The target is the DUF3783 domain-containing protein from an Eggerthellaceae bacterium.

Target sequence: MAKKQGKKGKGGGKAAGGAGAGGPLAALFNLDAGTSRGDAVRAVLAQQGIRAKTVTVDMLGDPVGAIAGLTGFRHLKKPFEGEPPQVEFMLLHKVAGGRLDELLAALREADAVVGCKAQVTQHNRLWPFATLVNEVSREHEAMSAAADRTK

Starting nanobody, numbered sequentially along the chain: EVQLVESGGGLVQAGDSLRLSCTASGRTISDLTVAWFRQAPGKEREFVSVIETDDGSTDYADSVRGRFSISADSAKNTVYLQMNSLKPEDTAVYYCAVDDTGKAVYLGKTTSYDHWGQGTQVTVSS

Predicted structure:
């Protein structure tokens, strides 16, 4: 009876640092809560102590820095014009090194891999979020096209 | 054309509180981005806090988060910076600034703001 794997449960204390506003973050687009895919990804993120944030269509024009909650970035309050990107996307902030490796392994184990993903960087934090999504998607398409070329 | 006047600076001891005021004239502060910056001797002007007066959203530099609070009183056309638990490293000239264009993406840099006050000195002795 008793569990006494408290070892596990208390390790979660570090989650305070991981779950706080300044801790690791994953911002998710086309992976909404309440969908099979979105719930699977969010469950893994929660297990890893990474806060999940939903990117909605009205946020696609916001800078990557605002999406990631970086100090000093404005929500531009502009409607996104045009067709929203159709890909699943995951933006990562403060998820690096071994933590990233653990996240990727856990996503794989849960069959919840997100193909298009990027880290917040000094360079991309000023970009509209949709611009980052489109660039990552184009890179993926270009790699697919290159792979299709006869060898 | 908006003009800004800061007030409320002074000499205080570490641990004390001060409230700075930035009073605007020539234009209402409604729908403006208003920020506080500070400049210590020999250093560049650095971001302290910002408020978007249209929806009341705020942001703070990490060095002051939890100690400083920015607010606006539209009736007085004034933005306040409440500074609690002051430290010697908070010693600086404090400036308020306005972006009235709404176009800046990053609000933590001086070049995002078109209008500046003259500054008010805050000195915190240990």
């Amino acid at each position: 009876m008793a569990k006494k794997q408290g070892k596990k449960g208390k390790g979660g204390g570090k989650a305070a640092g991981g779950a706080g506003a300044g801790g690791p973050l994953a911002a998710l687009f086309n992976l909404d809560a309440g969908t099979s895919r979105g719930d699977a990804v969010r469950a893994v993120l929660a297990q890893q102590g990474i806060r999940a944030k939903t990117v909605t269509v009205d946020m696609l024009g916001d800078p990557v820095g605002a999406i990631a909650g970086l100090t000093g970035f404005r929500h531009l309050k502009k409607p996104f014009e045009g067709e929203p990107p159709q890909v699943e996307f995951m933006l990562l902030h403060k998820v690096a090194g071994g933590r990233l490796d653990e996240l990727l392994a856990a996503l794989r184990e849960a069959d919840a891999v997100v193909g298009c993903k990027a880290q917040v960087t000094q360079h991309n934090r000023l970009w509209p979020f949709a611009t980052l999504v489109n660039e990552v998607s184009r890179e993926h398409e270009a790699m697919s096209a290159a792979a299709d070329r006869t060898k | 054309e908006v003009q800004l006047v800061e007030s409320g600076g002074g000499l205080v001891q570490a641990g004390d509180s001060l409230r700075l005021s930035c009073t605007a004239s020539g234009r209402t502060i409604s729908d403006l981005t208003v920020a506080w910056f500070r400049q210590a001797p020999g250093k560049e002007r650095e971001f302290v806090s910002v408020i978007e007066t249209d929806d009341g959203s705020t942001d703070y530099a990490d060095s002051v988060r939890g100690r400083f609070s920015i607010s606006a009183d539209s009736a007085k056309n004034t933005v306040y910076l409440q500074m609690n638990s002051l430290k010697p490293e908070d010693t600086a000239v404090y400036y308020c600034a306005v972006d009235d264009t709404g176009k800046a993406v990053y609000l933590g840099k001086t070049t995002s703001y078109d209008h500046w006050g003259q500054g008010t000195q805050v000195t915190v002795s240990s």

All structures and effects on binding described here are a model's predictions, presumably reasonable but not measured.

## Candidate 1: T33P, E52D, A104I

These mutations replaced nanobody residues surrounding R74, an arginine in a target loop. T33 in CDR1 hydrogen-bonded to it, E52 in CDR2 formed a salt bridge with it, and A104 in CDR3 bonded to it through the backbone.

Together they were predicted to destabilize the complex greatly, and the starting design remained the incumbent. No reliable pose emerged. Proline lacks threonine's hydroxyl and aspartate is shorter than glutamate, so the arginine may have lost polar partners.

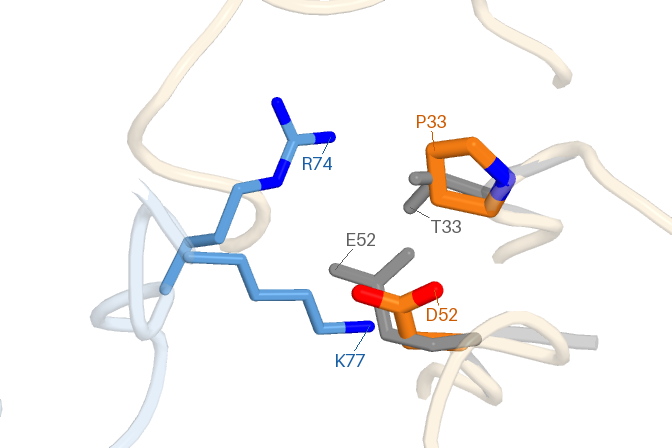
Nanobody E52D and T33P overlaid on the earlier pose near target R74 and K77, with old side chains gray, new ones orange and target residues blue. Dashes in these pictures mark polar contacts in a single prediction; the text counts only contacts that most of the models share.

## Candidate 2: E52W, K103D, V105T

Besides E52's salt bridge, this candidate involved CDR3's K103, which grazed target R74, and V105, which lay against target P63 and hydrogen-bonded to R74 backbone to backbone.

The modelled interaction got weaker, and the nanobody's placement became uncertain. Losing an acid beside the arginine, or making a hydrophobic contact polar, could each have contributed.

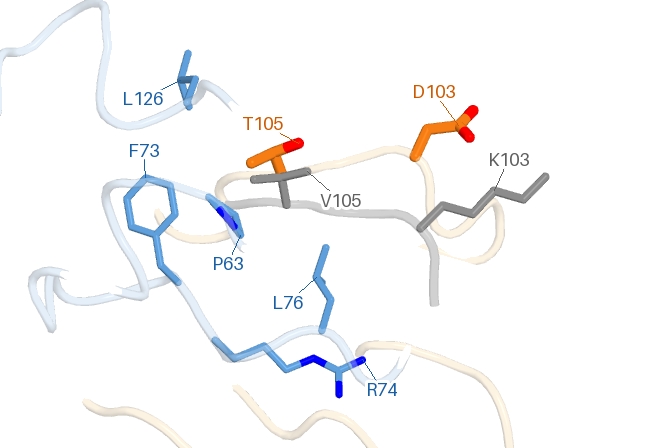
V105T and K103D with target P63, F73, R74, L76 and L126.

## Candidate 3: Y106E, L107W

In CDR3, Y106 rested on target G72 and F73, while L107 leaned on R74 and shared a backbone hydrogen bond with G72.

The pair was predicted to impair binding severely. Without a dependable pose the cause was unclear, though charged glutamate seems a poor substitute for a ring beside phenylalanine.

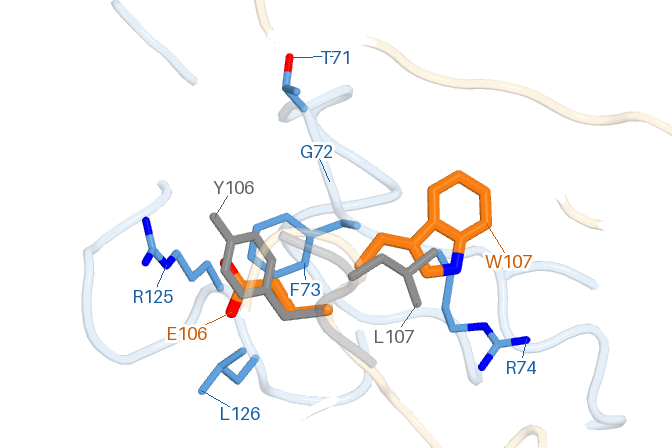
Y106E and L107W with target G72, F73, R74 and L126.

## Candidate 4: D99W, L107F

Aromatic rings replaced CDR3's D99, another salt-bridge partner of target R74, and L107, which lay against that same arginine.

This candidate was predicted to bind far worse and could not be positioned with confidence. Rings can stack on arginine, but they cannot balance its charge as D99 presumably did.

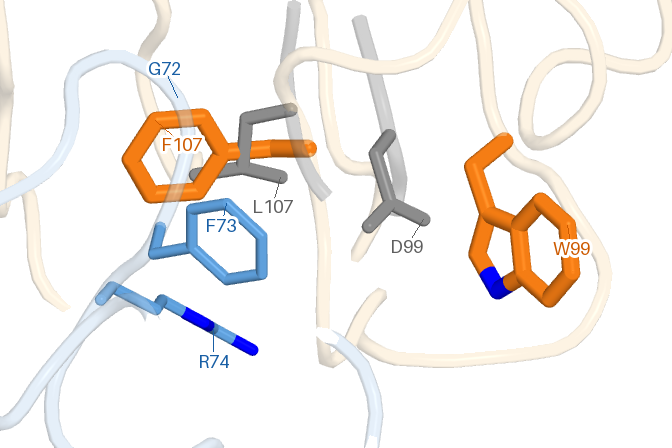
L107F and D99W with target G72, F73 and R74.

## Candidate 5: D99Y, A104R

Tyrosine replaced the salt-bridging D99, and arginine replaced A104, whose backbone bonded to target R74.

The modelled interaction became much weaker, with no trustworthy pose. Removing a negative charge while adding a positive one probably made the site less hospitable to the target's arginine.

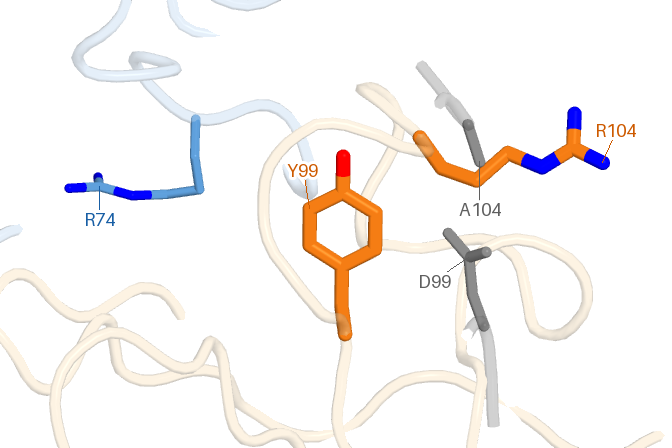
A104R and D99Y beside target R74.

## Candidate 6: D99F, L107P

The mutations again fell on D99, paired with target R74, and L107, bonded to the backbone of target G72.

They were predicted to weaken binding sharply, leaving the arrangement unresolved. Phenylalanine carries no charge, and proline has no backbone NH to donate and restricts loop shape, so both were plausible culprits.

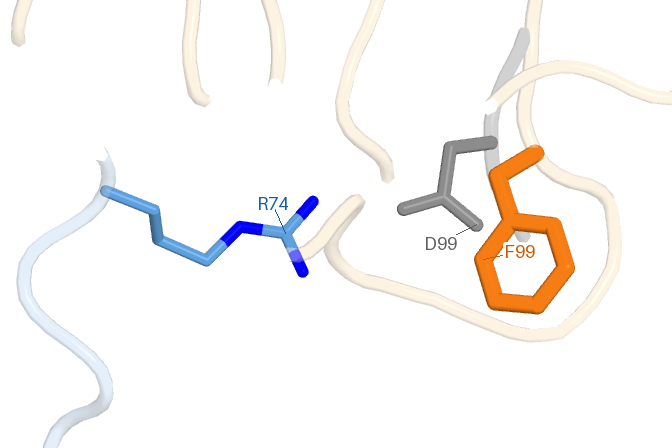
D99F overlaid on the earlier pose beside target R74.

## Candidate 7: D59N, G102E, Y106I

CDR2's D59 touched target T71 and hydrogen-bonded to the backbone of G72. In CDR3, G102's backbone bonded to target R74, and Y106 covered G72 and F73.

The combination was predicted to destabilize the complex badly. No clear pose was available to explain it, although replacing a flexible glycine and a flat ring may have altered CDR3's fit.

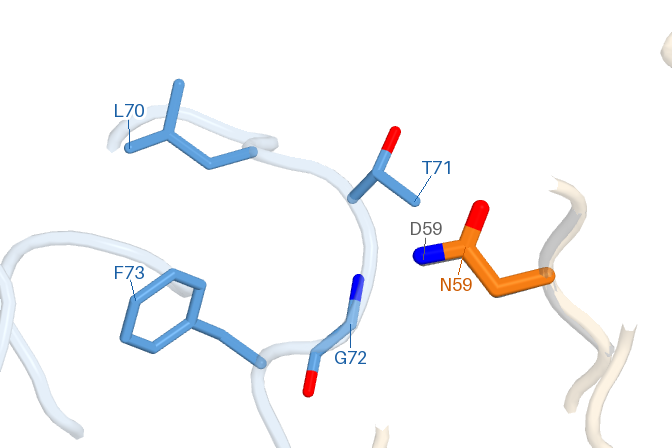
D59N overlaid on the earlier pose near target L70, T71, G72 and F73.

## Candidate 8: G102A, Y106F, L107I

These conservative CDR3 mutations affected G102's bond site at target R74 and the stretch where Y106 and L107 met target G72 through R74.

The candidate was predicted to bind worse, and its pose was uncertain. An added methyl, a missing hydroxyl and a moved branch are modest differences, suggesting that this loop was sensitive to shape.

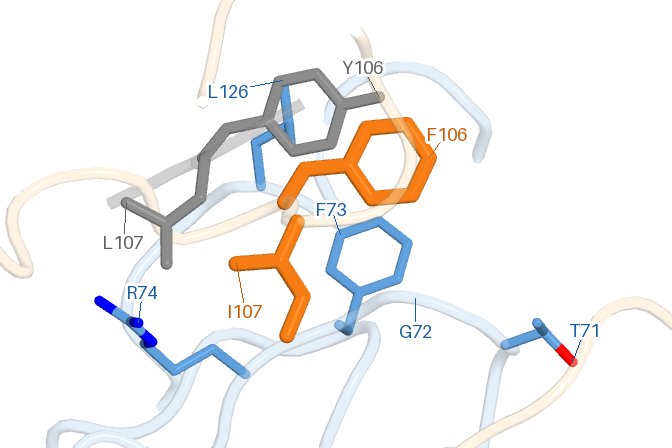
Y106F and L107I with target T71, G72, F73, R74 and L126.

## Candidate 9: G102F, L107A, G108N

G102 and L107 both contacted target R74, while CDR3's G108 only brushed target G72.

Predicted binding was greatly impaired, and the model settled on no convincing pose. Enlarging the glycines might have strained the loop, while alanine would cover less of the arginine than leucine did.

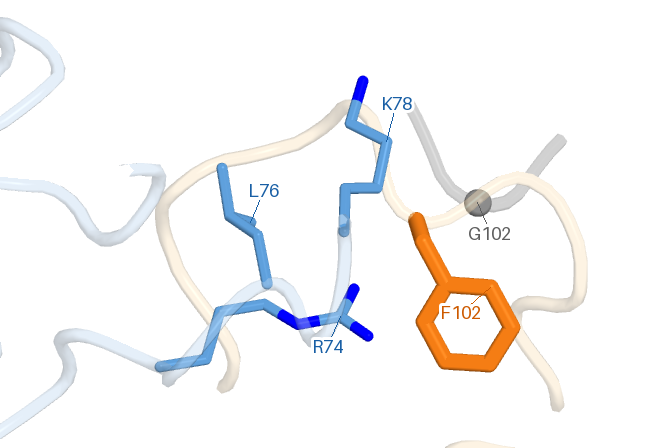
G102F with target R74, L76 and K78.

## Candidate 10: D99E, A104S, S112A

Within CDR3, D99 held its salt bridge to target R74, A104 offered a backbone bond, and S112 had no consistent target contact.

The set was predicted to strengthen binding, and this candidate became the incumbent. E99 kept the salt bridge, S104 kept the backbone bond, and A112 stayed clear of the target. Glutamate's longer reach may have helped, but the unchanged contacts did not explain the gain or single out a mutation.

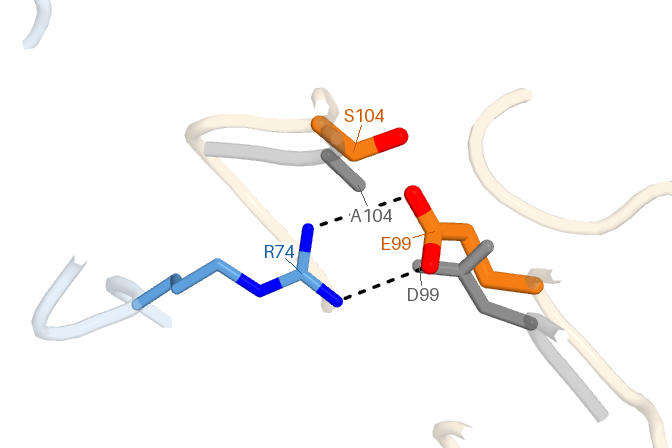
A104S and D99E beside target R74.

## Candidate 11: D55N, G108A

In the new incumbent, CDR2's D55 formed a salt bridge with target K77, and G108 lightly touched target G72.

These mutations were predicted to stabilize the complex, and both were carried into the next incumbent. N55 lay against K77 and hydrogen-bonded to the backbone of target H75, while A108 still only skimmed G72. Nanobody E52 gained packing against R74 and its own bond to the H75 backbone, although G102 lost its bond to R74.

A closer CDR2 fit may have outweighed the lost salt bridge, since bonds to a backbone can fix a loop more precisely than pairing with a flexible lysine. Neither mutation was tested alone.

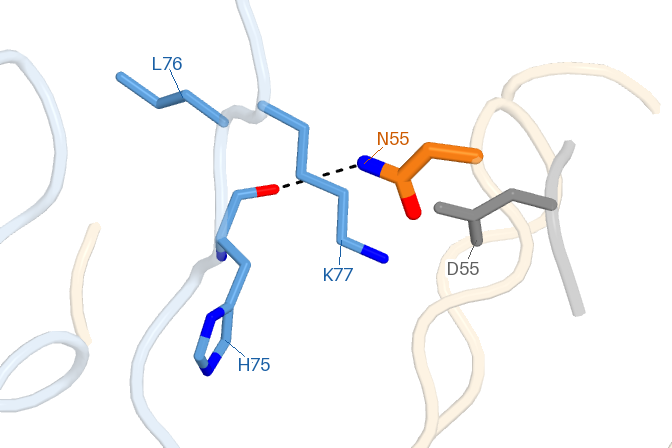
D55N with target H75, L76 and K77.

## Candidate 12: E52D, D59T, L107D

E52 now engaged target R74 and H75, D59 met T71 and G72, and L107 contacted G72 and R74.

The modelled interaction weakened drastically, without a credible pose. Shortening E52 may have put its partners out of reach, and an extra acid at 107 apparently could not make up for the combined losses.

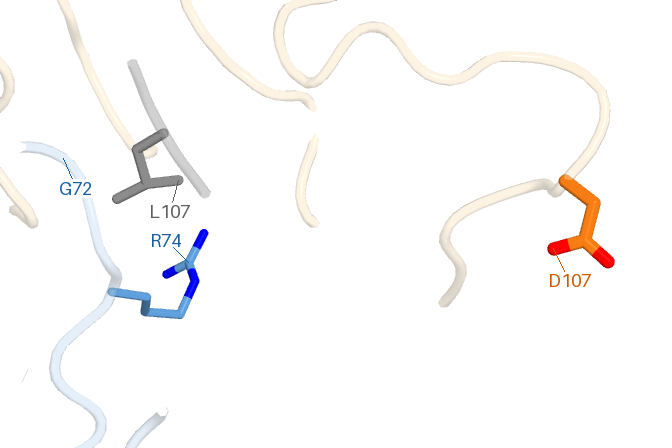
L107D overlaid on the earlier pose near target G72 and R74.

## Candidate 13: S57W, L107W

Tryptophans replaced CDR2's S57, which made glancing contact with target H75 and K77, and L107, which sat against G72 and R74.

This candidate was predicted to bind much worse. W57 pressed on G72 and R74, and W107 preserved leucine's contacts, but the pose moved. Nanobody Y106 reached target L126, while T33 lost its hydrogen bond to R74, and E52 and N55 lost theirs to H75. The added bulk probably displaced the loop from its polar partners.

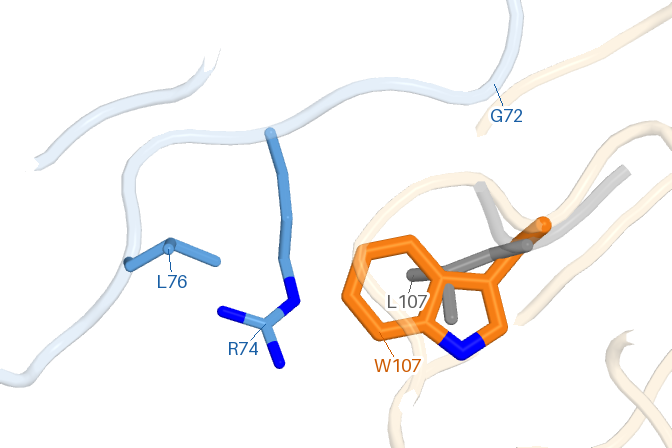
L107W with target G72, R74 and L76.

## Candidate 14: E52Q, E99W, Y106F

E52 and E99 both formed salt bridges with target R74, E52 also bonded to H75, and Y106 lay on G72 and F73.

The mutations were predicted to weaken binding greatly, and no firm pose resulted. Stripping both negative charges from around the arginine was a likely cause, though Y106F may have contributed.

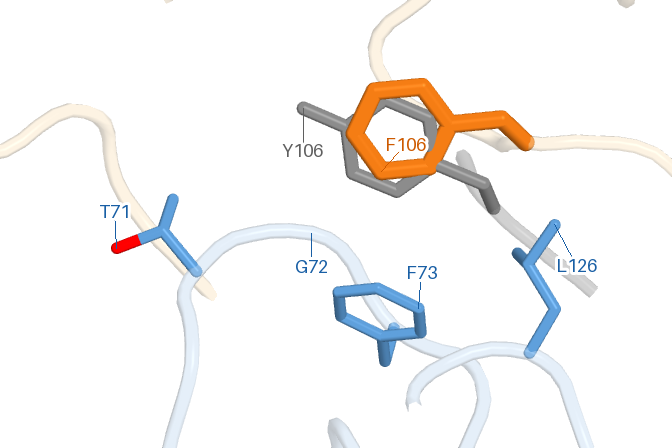
Y106F overlaid on the earlier pose near target T71, G72, F73 and L126.

## Candidate 15: D59Y, S104G, Y106F

D59 and Y106 both met the target around G72, and S104 bonded to target R74 through its backbone.

The complex was predicted to be far less stable, with the nanobody's position in doubt. Tyrosine at 59 might have crowded target T71, and glycine might have loosened CDR3, but the effects could not be separated.

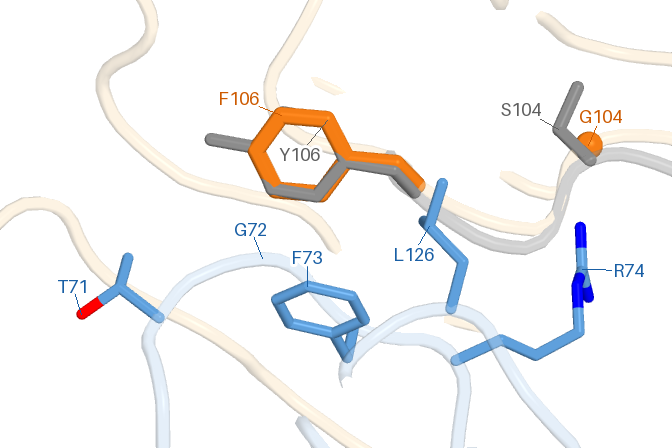
Y106F and S104G overlaid on the earlier pose near target G72, F73 and R74.

## Candidate 16: S57F, D100E

S57 lay at the margin of target H75 and K77, and CDR3's D100 made no lasting target contact.

Predicted binding was essentially unchanged, so the incumbent stayed. F57 settled against H75, and E100 remained uninvolved. Position 57 could apparently accommodate this ring, but the added contact brought no net benefit.

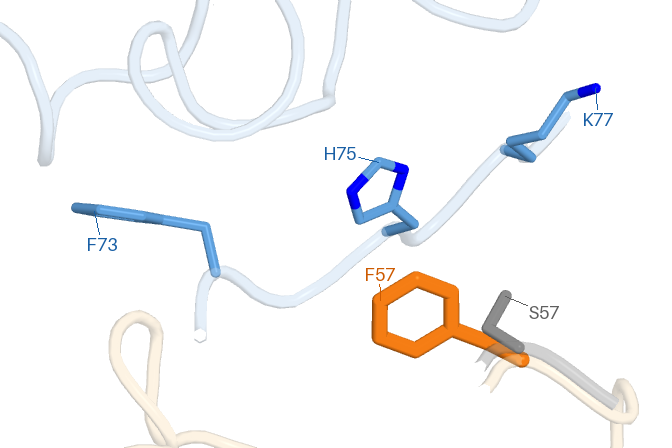
S57F with target F73, H75 and K77.

## Candidate 17: Y106F, A108I

Y106 rested on target G72 and F73, while A108 scarcely reached G72.

The pair was predicted to impair binding heavily. F106 kept the ring's contacts and I108 pressed against target T71 and G72, but the nanobody shifted. Isoleucine may have been too large for a position that accepted glycine and alanine. The missing hydroxyl could also have mattered, since every candidate carrying Y106F lost ground.

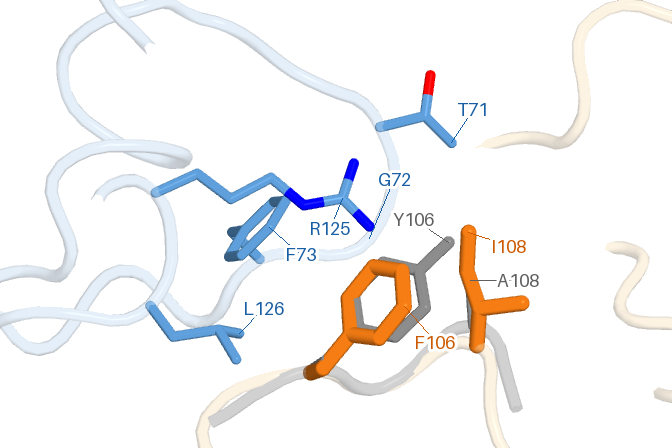
Y106F and A108I with target T71, G72, F73, R125 and L126.

## The resulting design

Candidate 11 was the best overall, carrying D55N, D99E, A104S, G108A and S112A. It was predicted to bind far better than the starting nanobody, with moderate confidence in the interface.

Final sequence: EVQLVESGGGLVQAGDSLRLSCTASGRTISDLTVAWFRQAPGKEREFVSVIETDNGSTDYADSVRGRFSISADSAKNTVYLQMNSLKPEDTAVYYCAVEDTGKSVYLAKTTAYDHWGQGTQVTVSS

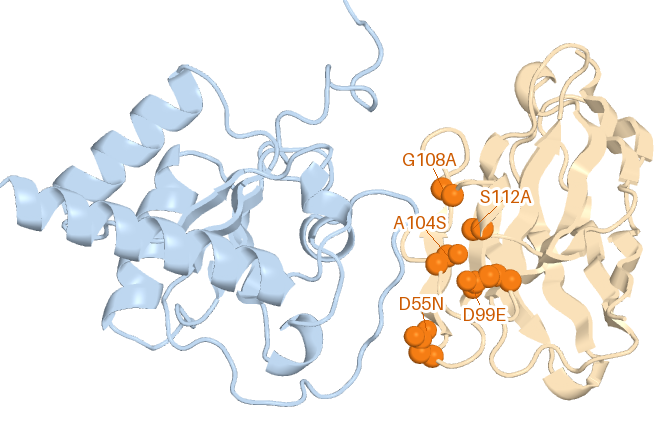
The final complex, with the target pale blue, the nanobody pale orange and mutated side chains as orange spheres.

The predictions favored a binder built around the target loop from T71 to K77, especially R74. That arginine was served by acidic E52 and E99, the hydroxyl-bearing T33, the backbone of S104 and a leucine at 107. Nanobody V105 and L107 paired with the loop's backbone, with V105 also providing hydrophobic contact to target P63, F73 and L126, and Y106 covering G72 and F73. On the flanks, the preferred design used polar groups: D59 and R65 near target T71, and N55 with E52 at the H75 backbone.

Since mutations always came in groups, individual preferences remained inferences. The predictions favored keeping both acids, tyrosine at 106 and small residues at 102, 104 and 108, while avoiding extra positive charge near target R74, replacement of L107, and bulk that shifts the pose.